A tryptophan sits among acidic and basic side chains on the strands of this target, an alpha-D-phosphohexomutase C-terminal domain-containing protein from Prevotellaceae. The binder is a 115-residue nanobody, numbered sequentially rather than by an antibody scheme. All structures and binding effects described here are computed, not measured.

Target sequence: MALFLTGLAKKKCKVSELRATFPNYTIAKNRIDLTPDTDIDAILHNIKDIYANDSNATVNDIDGVKIDFPDSWVHLRKSNTEPIIRVYSEAATIEQADALAKKITDIVN

Starting nanobody: EVQLVESGGGLVQTGDSLRLSCAASGSLSGLNYMAWFRQAPGKQRELVARVFSQGKAFYADFAKVRFTISRDTAKQTVYLQMSSLRPEDTAVYYCAVLLDLERYWGQGTQVTVSS

Computed backbone of the complex, before any changes:
């Protein structure tokens, strides 16, 4: 008799492993490193224009560029002191949030 | 600083409707979204619905048909209209607001659906 519960009883989950999978909707924090002579405002403008034509996206450019999707969002802000773009995102899982950030980063690089 | 006060929970029967309200005090400057989450006994907290600052709403699959999120901007209040309630909807329902990168939670309101 192959019992599903017997299989689970043989492999105890550690408390740390349960805690590691516990929080969803954690904000992912990423960055895009650029050269000091890069026009960051032009990059943000280009990203805005790409998603302004996407019927699944809503774009807000009041503070950098924020793009809302049905089940996720990403927000890009320029750094005042470094040649970087800070990329914040949220989706159902942290892995999905990081994937969204990578999609945006790939546009720039 | 934002404080959130939920109301409208209670004990209802299968098939009933309920409207939850969450009033926010304080400034909503920098609002990303207002949302409802729920946590059933022994389960992880899960998103029910959220409405972004520009008005676009998202619903979890279980909520798409039976629940509606809405916002009264003048009252800084978010609502969750729940219809055709089932025993599996029994949970503590939490209001959440994301301002910039900080999420604020209400204390929760209990919804109990009896058979």
């Amino acid at each position: 008799m192959a019992l599903f519960l017997t299989g689970l009883a043989k492999k105890k989950c550690k408390v740390s492993e349960l805690r590691a999978t516990f929080p969803n909707y954690t904000i992912a924090k990423n960055r895009i490193d650029l050269t000091p002579d890069t026009d960051i405002d032009a990059i943000l403008h280009n990203i805005k224009d790409i998603y302004a034509n996407d019927s699944n996206a809503t774009v807000n450019d009041i503070d950098g560029v924020k793009i809302d999707f049905p089940d996720s969002w990403v927000h890009l802000r320029k750094s005042n002191t470094e040649p970087i773009i800070r990329v914040y995102s949220e989706a159902a899982t942290i892995e999905q949030a990081d994937a969204l950030a990578k999609k945006i980063t790939d546009i720039v690089n | 600083e934002v404080q959130l006060v939920e109301s409208g929970g209670g004990l209802v029967q299968t098939g009933d409707s309920l409207r939850l309200s969450c009033a926010a005090s304080g400034s909503l400057s920098g609002l990303n979204y207002m949302a409802w989450f729920r946590q059933a006994p022994g389960k992880q907290r899960e998103l029910v619905a959220r409405v972004f600052s520009q008005g676009k709403a998202f619903y979890a699959d279980f909520a798409k048909v039976r629940f509606t999120i809405s916002r009264d901007t003048a009252k800084q209040t978010v609502y969750l209209q729940m219809s055709s309630l089932r025993p599996e909807d029994t949970a503590v329902y939490y209001c959440a607001v994301l301002l910039d990168l900080e999420r604020y939670w209400g204390q929760g309101t209990q919804v109990t659906v009896s058979s």

In the starting model, that tryptophan, target W73, lies against binder F52 in CDR2 and L98 in CDR3. Framework residues F37 and L47 of the binder rest on target Y25. Each step applies a set of swaps to the parent sequence, the best design up to that point, and the variant takes over only if it improves on it.

The first step combines R50Y and K56N in CDR2, and the variant is predicted to engage the target far less strongly than the parent sequence. Binder R50 forms a salt bridge with target E90 and hydrogen-bonds to the target backbone at D71, whereas binder K56 only grazes the surface. The variant cannot be placed reliably, and losing the arginine's charge is the likelier cause.

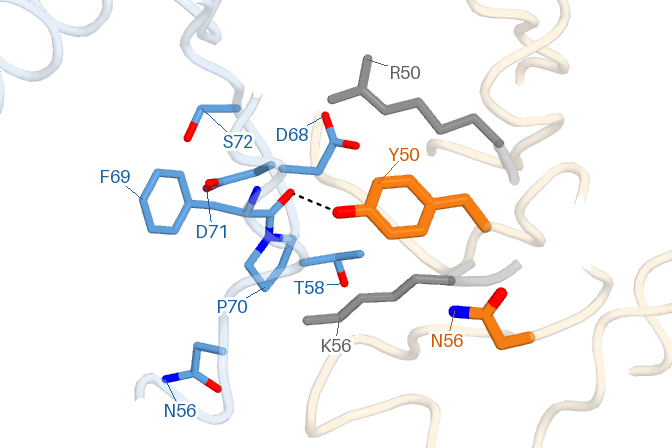
R50Y and K56N near target T58, D68 and D71, with old side chains gray, new ones orange and target residues blue. These views use one predicted model apiece and draw its polar contacts as dashes; some don't hold up in repeat predictions, and the text doesn't count them.

Swapping in Y33F, F52I and R103D is expected to make for a much worse binder, with no dependable pose. Binder Y33 in CDR1 loses the hydroxyl that bonds to target E90, and binder R103 in CDR3 trades its salt bridge to that glutamate for a negative charge that probably repels it. F52I also removes a ring from target D68 and W73.

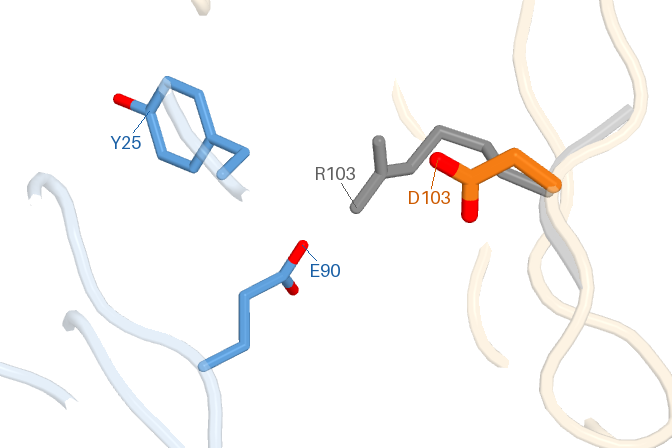
R103D laid onto the parent's pose, beside target Y25 and E90.

The N32I, F52L, F58Y variant is modelled as a far weaker binder than the parent sequence. Binder N32 in CDR1 hydrogen-bonds to target K66, which isoleucine's side chain cannot do. The CDR2 swaps alter the rings lying against target W73 and P70. With no trustworthy placement, their separate effects are unknown.

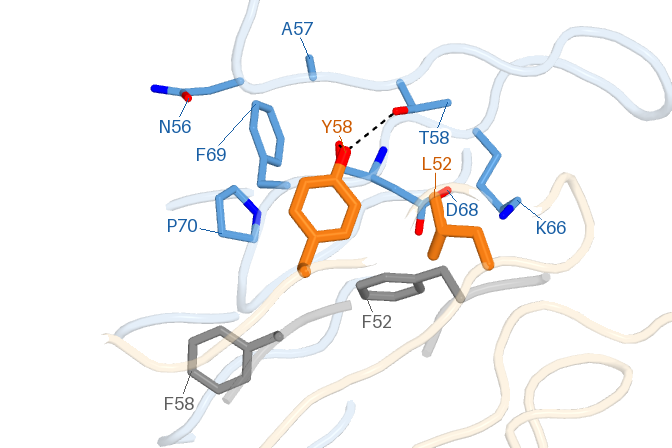
F58Y and F52L near target K66, D68, F69 and P70.

With N32L, Y33T and F58Y, predicted engagement falls far below the parent's, and the pose is again uncertain. Leucine cannot keep the hydrogen bond to target K66. Threonine retains a hydroxyl at binder position 33 but is probably too short to deliver it to target E90.

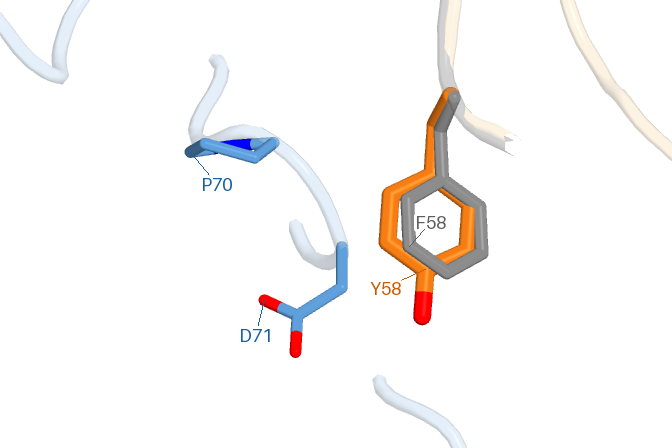
F58Y laid onto the parent's pose, next to target P70 and D71.

R50Y, L98M and R103I together make for a much worse binder in the prediction, which finds no convincing arrangement. Both binder arginines that pair with target E90 disappear at once. That looks more disruptive than exchanging one hydrophobic residue for another in CDR3, against target I27 and W73.

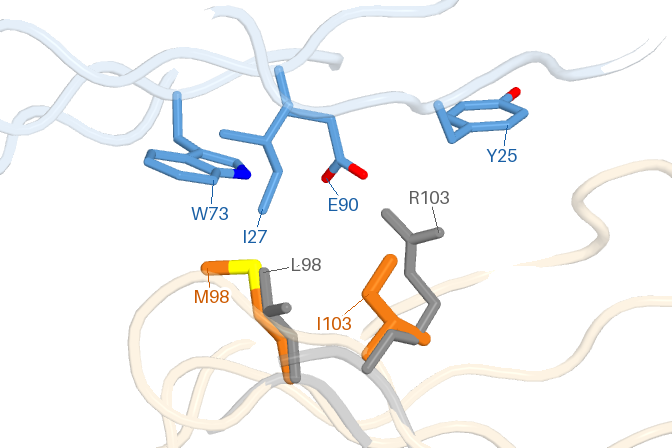
R103I and L98M laid onto the parent's pose, with target Y25, I27, W73 and E90.

The Y33H, Q54L, F58V variant is computed to be a far weaker binder, and its position on the target is unresolved. Histidine can donate a hydrogen bond but may not reach target E90 as tyrosine does. In CDR2, valine offers less surface to target P70, and leucine replaces a polar residue resting on target T58.

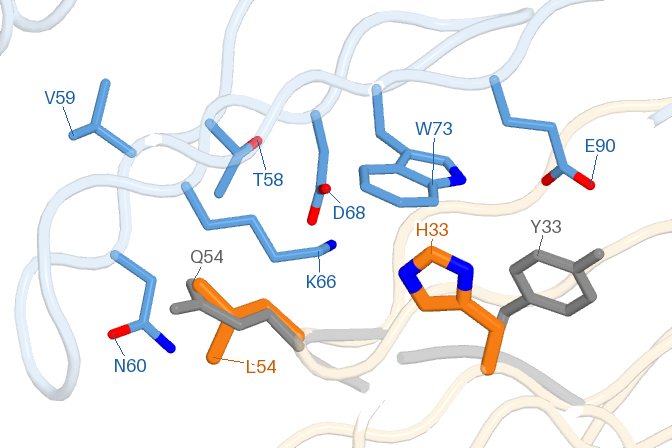
Y33H and Q54L laid onto the parent's pose, near target T58, N60, W73 and E90.

The next variant carries F52N, L98M and D100E, and is predicted to engage the target more strongly than the parent sequence. Binder N52 hydrogen-bonds to target D68, where phenylalanine simply leaned on D68 and W73. Binder M98 keeps the contact with target I27 but not W73, and binder E100 in CDR3 preserves the salt bridge to target R77.

Binder R50 also changes partners, now pairing with target D68 and bonding to the target backbone at F69 and S72. A smaller, polar neighbor may give it room to reach the aspartate, although no swap is tested alone. All three are carried forward.

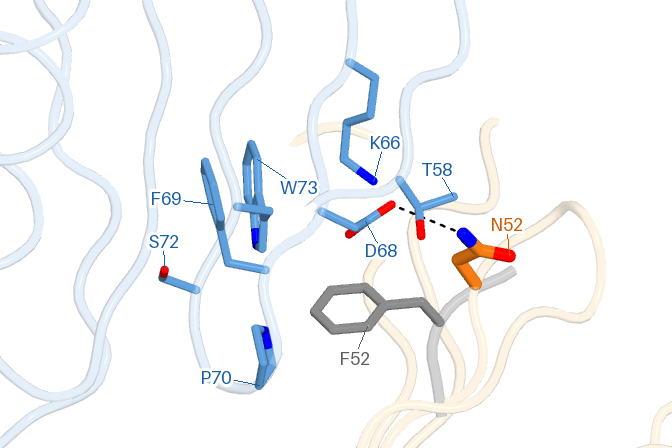
F52N with target K66, D68, S72 and W73 around it.

Y33D with R50L is expected to make for a much worse binder, one that cannot be docked with any certainty. Leucine gives up the salt bridge to target D68 and the backbone bonds. Aspartate removes the binder's ring from target W73 and puts a negative charge near target E90, a likely source of repulsion.

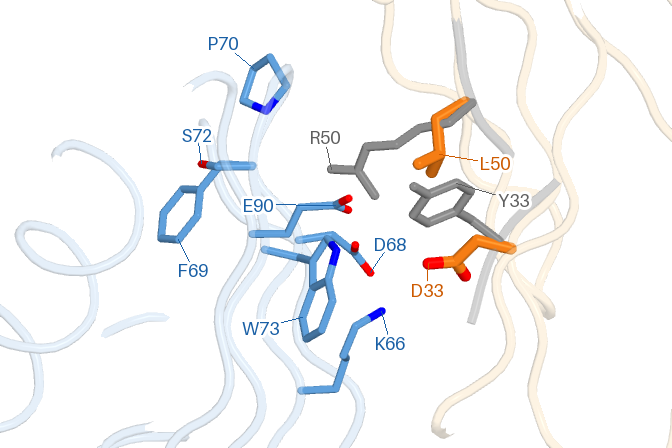
R50L and Y33D laid onto the parent's pose, near target D68, W73 and E90.

The G30S, E100G, L101I variant is modelled as a stronger binder than the parent sequence. Binder S30 in CDR1, like the glycine before it, has no lasting contact, and binder I101 in CDR3 sits against target I27 and Y88 as leucine did. Binder G100 loses the salt bridge to target R77 and only brushes W73. The contacts do not explain the gain, but they show that this bridge is dispensable here. These swaps join the parent sequence.

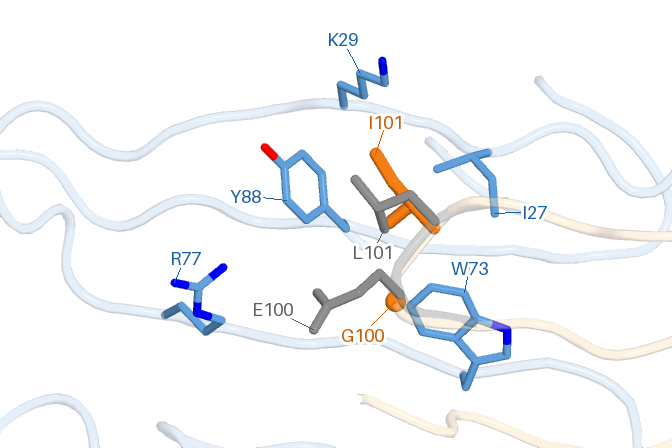
L101I and E100G near target I27, W73, R77 and Y88.

With Y33K, M98G and G100K, the binder is predicted to engage the target far less strongly, and no reliable complex emerges. Lysine might pair with target E90, but it lacks the flat ring that binder Y33 lays against target W73. Glycine strips the hydrophobic contact from target I27, and binder K100 probably brings positive charge toward target R77.

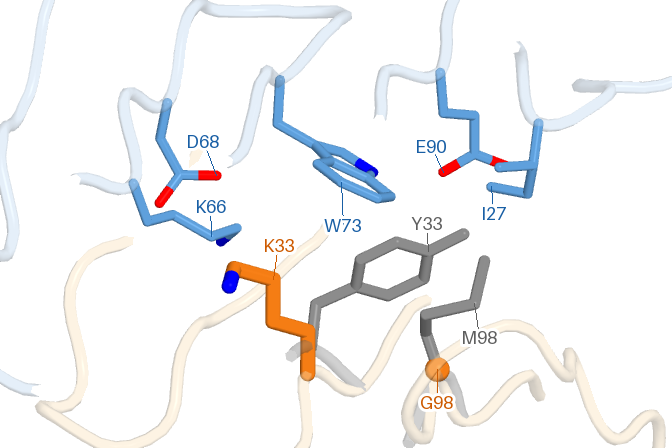
Y33K and M98G laid onto the parent's pose, with target I27, W73 and E90.

N32W, F58L and Y59F make for a much worse binder by prediction, leaving the pose in doubt. Binder N32 bonds to target K66 while touching W73, a spot that tryptophan may overfill. Leucine replaces the binder ring spread over target D68, F69 and P70. Binder Y59 in CDR2 hardly reaches target P70, so its hydroxyl seems the smallest loss.

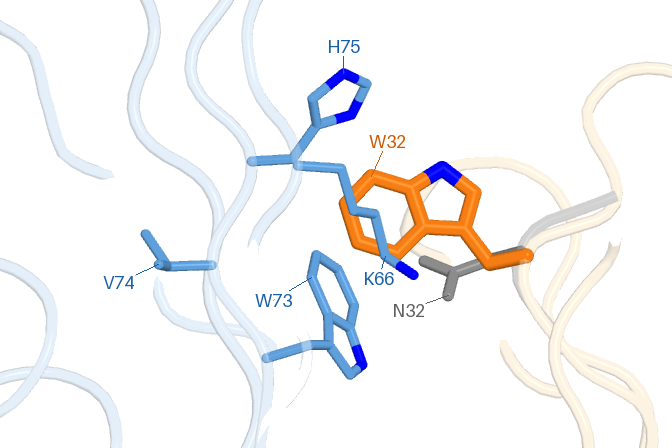
N32W laid onto the parent's pose, near target K66, W73 and H75.

The M98L, L99Q, I101L variant is computed to be a far weaker binder than the parent sequence. The nanobody shifts on the target: binder positions 98 and 101 let go of target I27, position 101 also leaves target Y88, and binder Q54 comes away from target N60. Both leucines made contacts in the starting design, so neither is inherently unable to fit. Binder position 99 has no consistent contact before or after, but glutamine there could change how CDR3 folds.

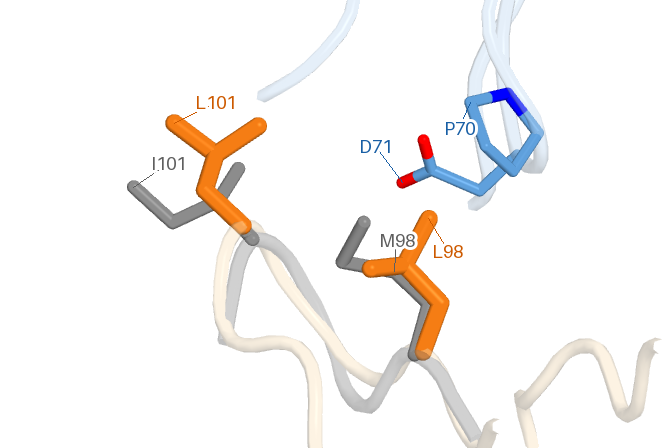
I101L and M98L, with the old binder laid onto the new pose and target P70 and D71 drawn.

Pairing F58L with G100L gives a variant expected to engage the target far less strongly, without a credible pose. Leucine covers the target's D68 to P70 stretch less broadly than phenylalanine would. At binder position 100, it adds a greasy side chain where acidic ones have faced target R77.

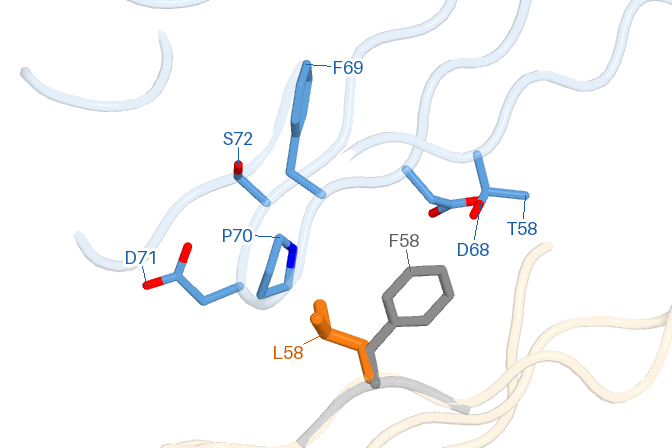
F58L laid onto the parent's pose, over target D68, F69 and P70.

Y33F, R50S and Y59P are predicted to make for a much worse binder, whose placement is unsettled. Serine removes the positive charge that binder R50 holds close to target K66, but also its bonds to target D68, F69 and S72. Phenylalanine cannot hydrogen-bond to target E90, and proline may distort the binder's backbone beside F58.

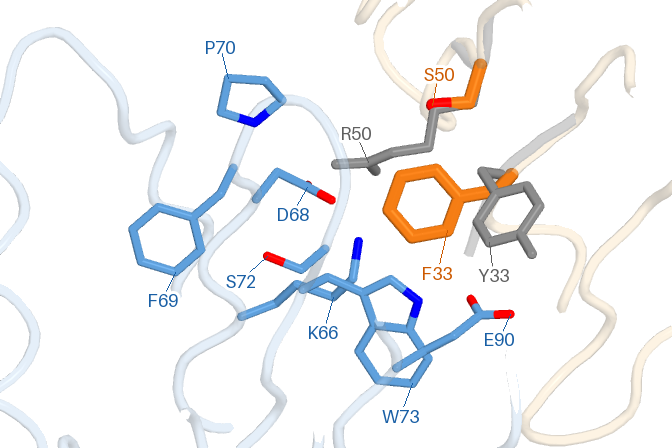
R50S and Y33F laid onto the parent's pose, with target K66, D68, S72 and E90.

The R50K, F58I, G100F variant is modelled as a far weaker binder, again with no firm pose. Lysine keeps the charge, but lacks the branched guanidinium group that lets arginine bond to target D68 and the nearby backbone together. Charge alone may not suffice, though losing the ring at binder position 58 or adding one at 100 could equally be responsible.

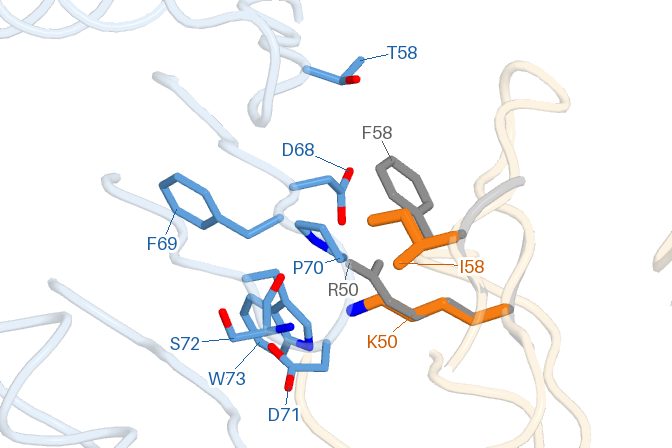
R50K and F58I laid onto the parent's pose, along target D68 to W73.

With R50I and I101K, computed engagement is far weaker than the parent's, and the model cannot settle on a complex. Each swap looks mismatched. Isoleucine offers nothing polar to target D68, while lysine brings a charge to the hydrophobic patch of target I27 and Y88.

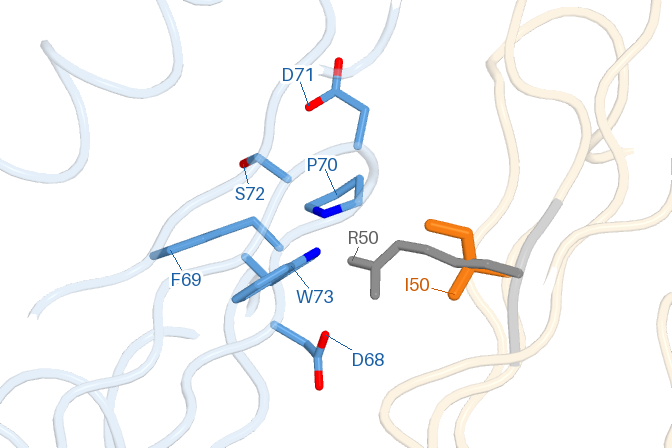
R50I laid onto the parent's pose, near target D68, F69 and S72.

N52S with R103L is expected to make for a much worse binder, with an indeterminate pose. Serine may be too short to keep the hydrogen bond to target D68. Leucine could still lie against target Y25, but its side chain can neither bond to that residue's backbone nor pair with target E90.

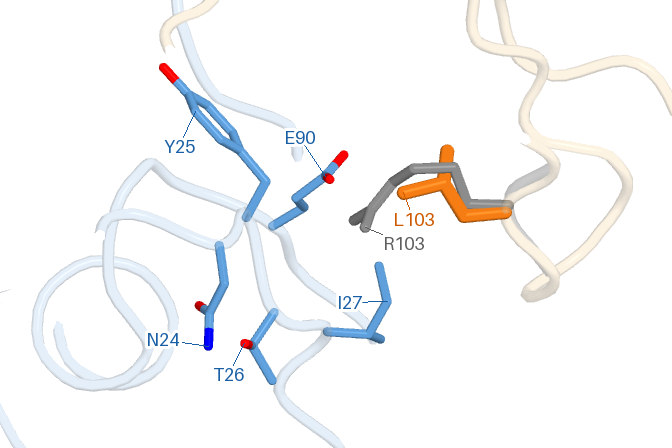
R103L laid onto the parent's pose, beside target Y25, I27 and E90.

The S29D, G100E variant is predicted to be a stronger binder than the parent sequence. Binder E100 restores the salt bridge to target R77 and hydrogen-bonds to target H75, apparently outweighing the nearby negative charge of target D63. Binder position 29 in CDR1 makes no persistent contact as either residue. The glutamate is the more obvious explanation, though an indirect contribution from binder D29 remains possible. Both swaps are kept.

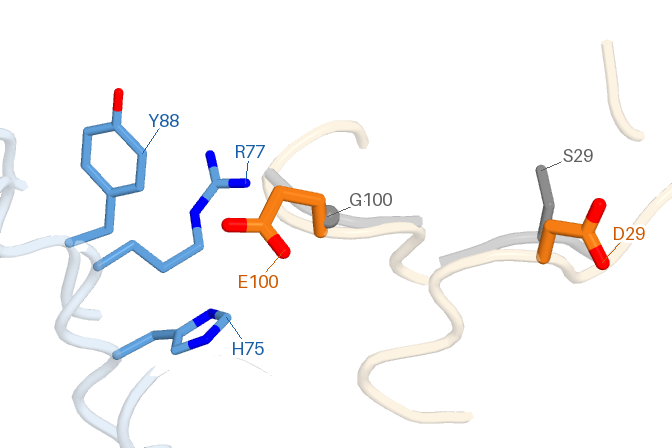
G100E and S29D, with target H75, R77 and Y88.

The M98L, E100G, I101L variant engages the target far less strongly than the parent sequence in the prediction. Glycine forfeits the bonds to target H75 and R77. Binder L98 touches target W73 rather than I27, while binder L101 stays against target I27 and Y88. In CDR1, binder N32 loses target K66 and W73, and binder L31 moves against target N60 and K66, bonding to the lysine through its backbone. Since G100 appeared in an earlier improvement, its loss of contacts may be only part of the story. M98L and I101L also came together in the variant that shifted, hinting that this pair supports the loop less well.

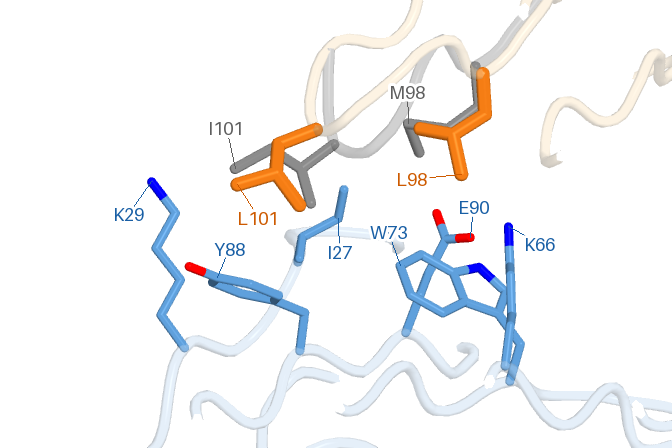
I101L and M98L near target I27, W73 and Y88.

The best design overall is the one from the S29D, G100E step. It differs from the start by S29D, G30S, F52N, L98M, D100E and L101I, and is predicted to bind far better, with a confidently modelled interface.

Final nanobody: EVQLVESGGGLVQTGDSLRLSCAASGSLDSLNYMAWFRQAPGKQRELVARVNSQGKAFYADFAKVRFTISRDTAKQTVYLQMSSLRPEDTAVYYCAVMLEIERYWGQGTQVTVSS

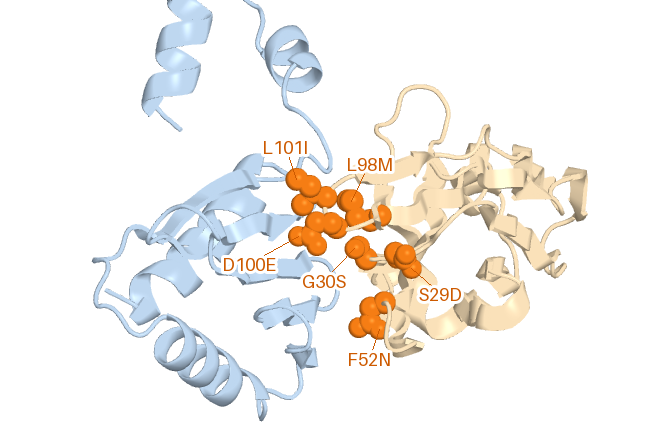
The final complex, with the target pale blue, the binder pale orange and side chains that differ from the start as orange spheres.

The predictions favor a binder that meets this target's charged residues with well-placed polar partners. Target D68 takes arginine at binder position 50 and asparagine at 52, with the arginine also holding the target backbone. Target E90 takes the hydroxyl of binder Y33 and the charge of binder R103. Binder N32 supplies a hydrogen bond to target K66, and glutamate at binder position 100 suits target H75 and R77, although glycine can be tolerated there.

Around these bonds, the models favor hydrophobic cover: binder Y33 on target W73, binder F58 over target D68 to P70, binder M98 and I101 at the target's I27 and Y88 patch, and binder F37 and L47 on target Y25.

They argue against replacing binder N32, Y33, R50, F58 or R103, since every variant that does so is predicted to bind far worse, even when the replacement is chemically similar. Acids facing target E90, lysine at binder positions 100 and 101, and bulky hydrophobic residues at 100 also look best avoided. Because every step combines swaps, these preferences are inferred from patterns, and no single swap's effect is established.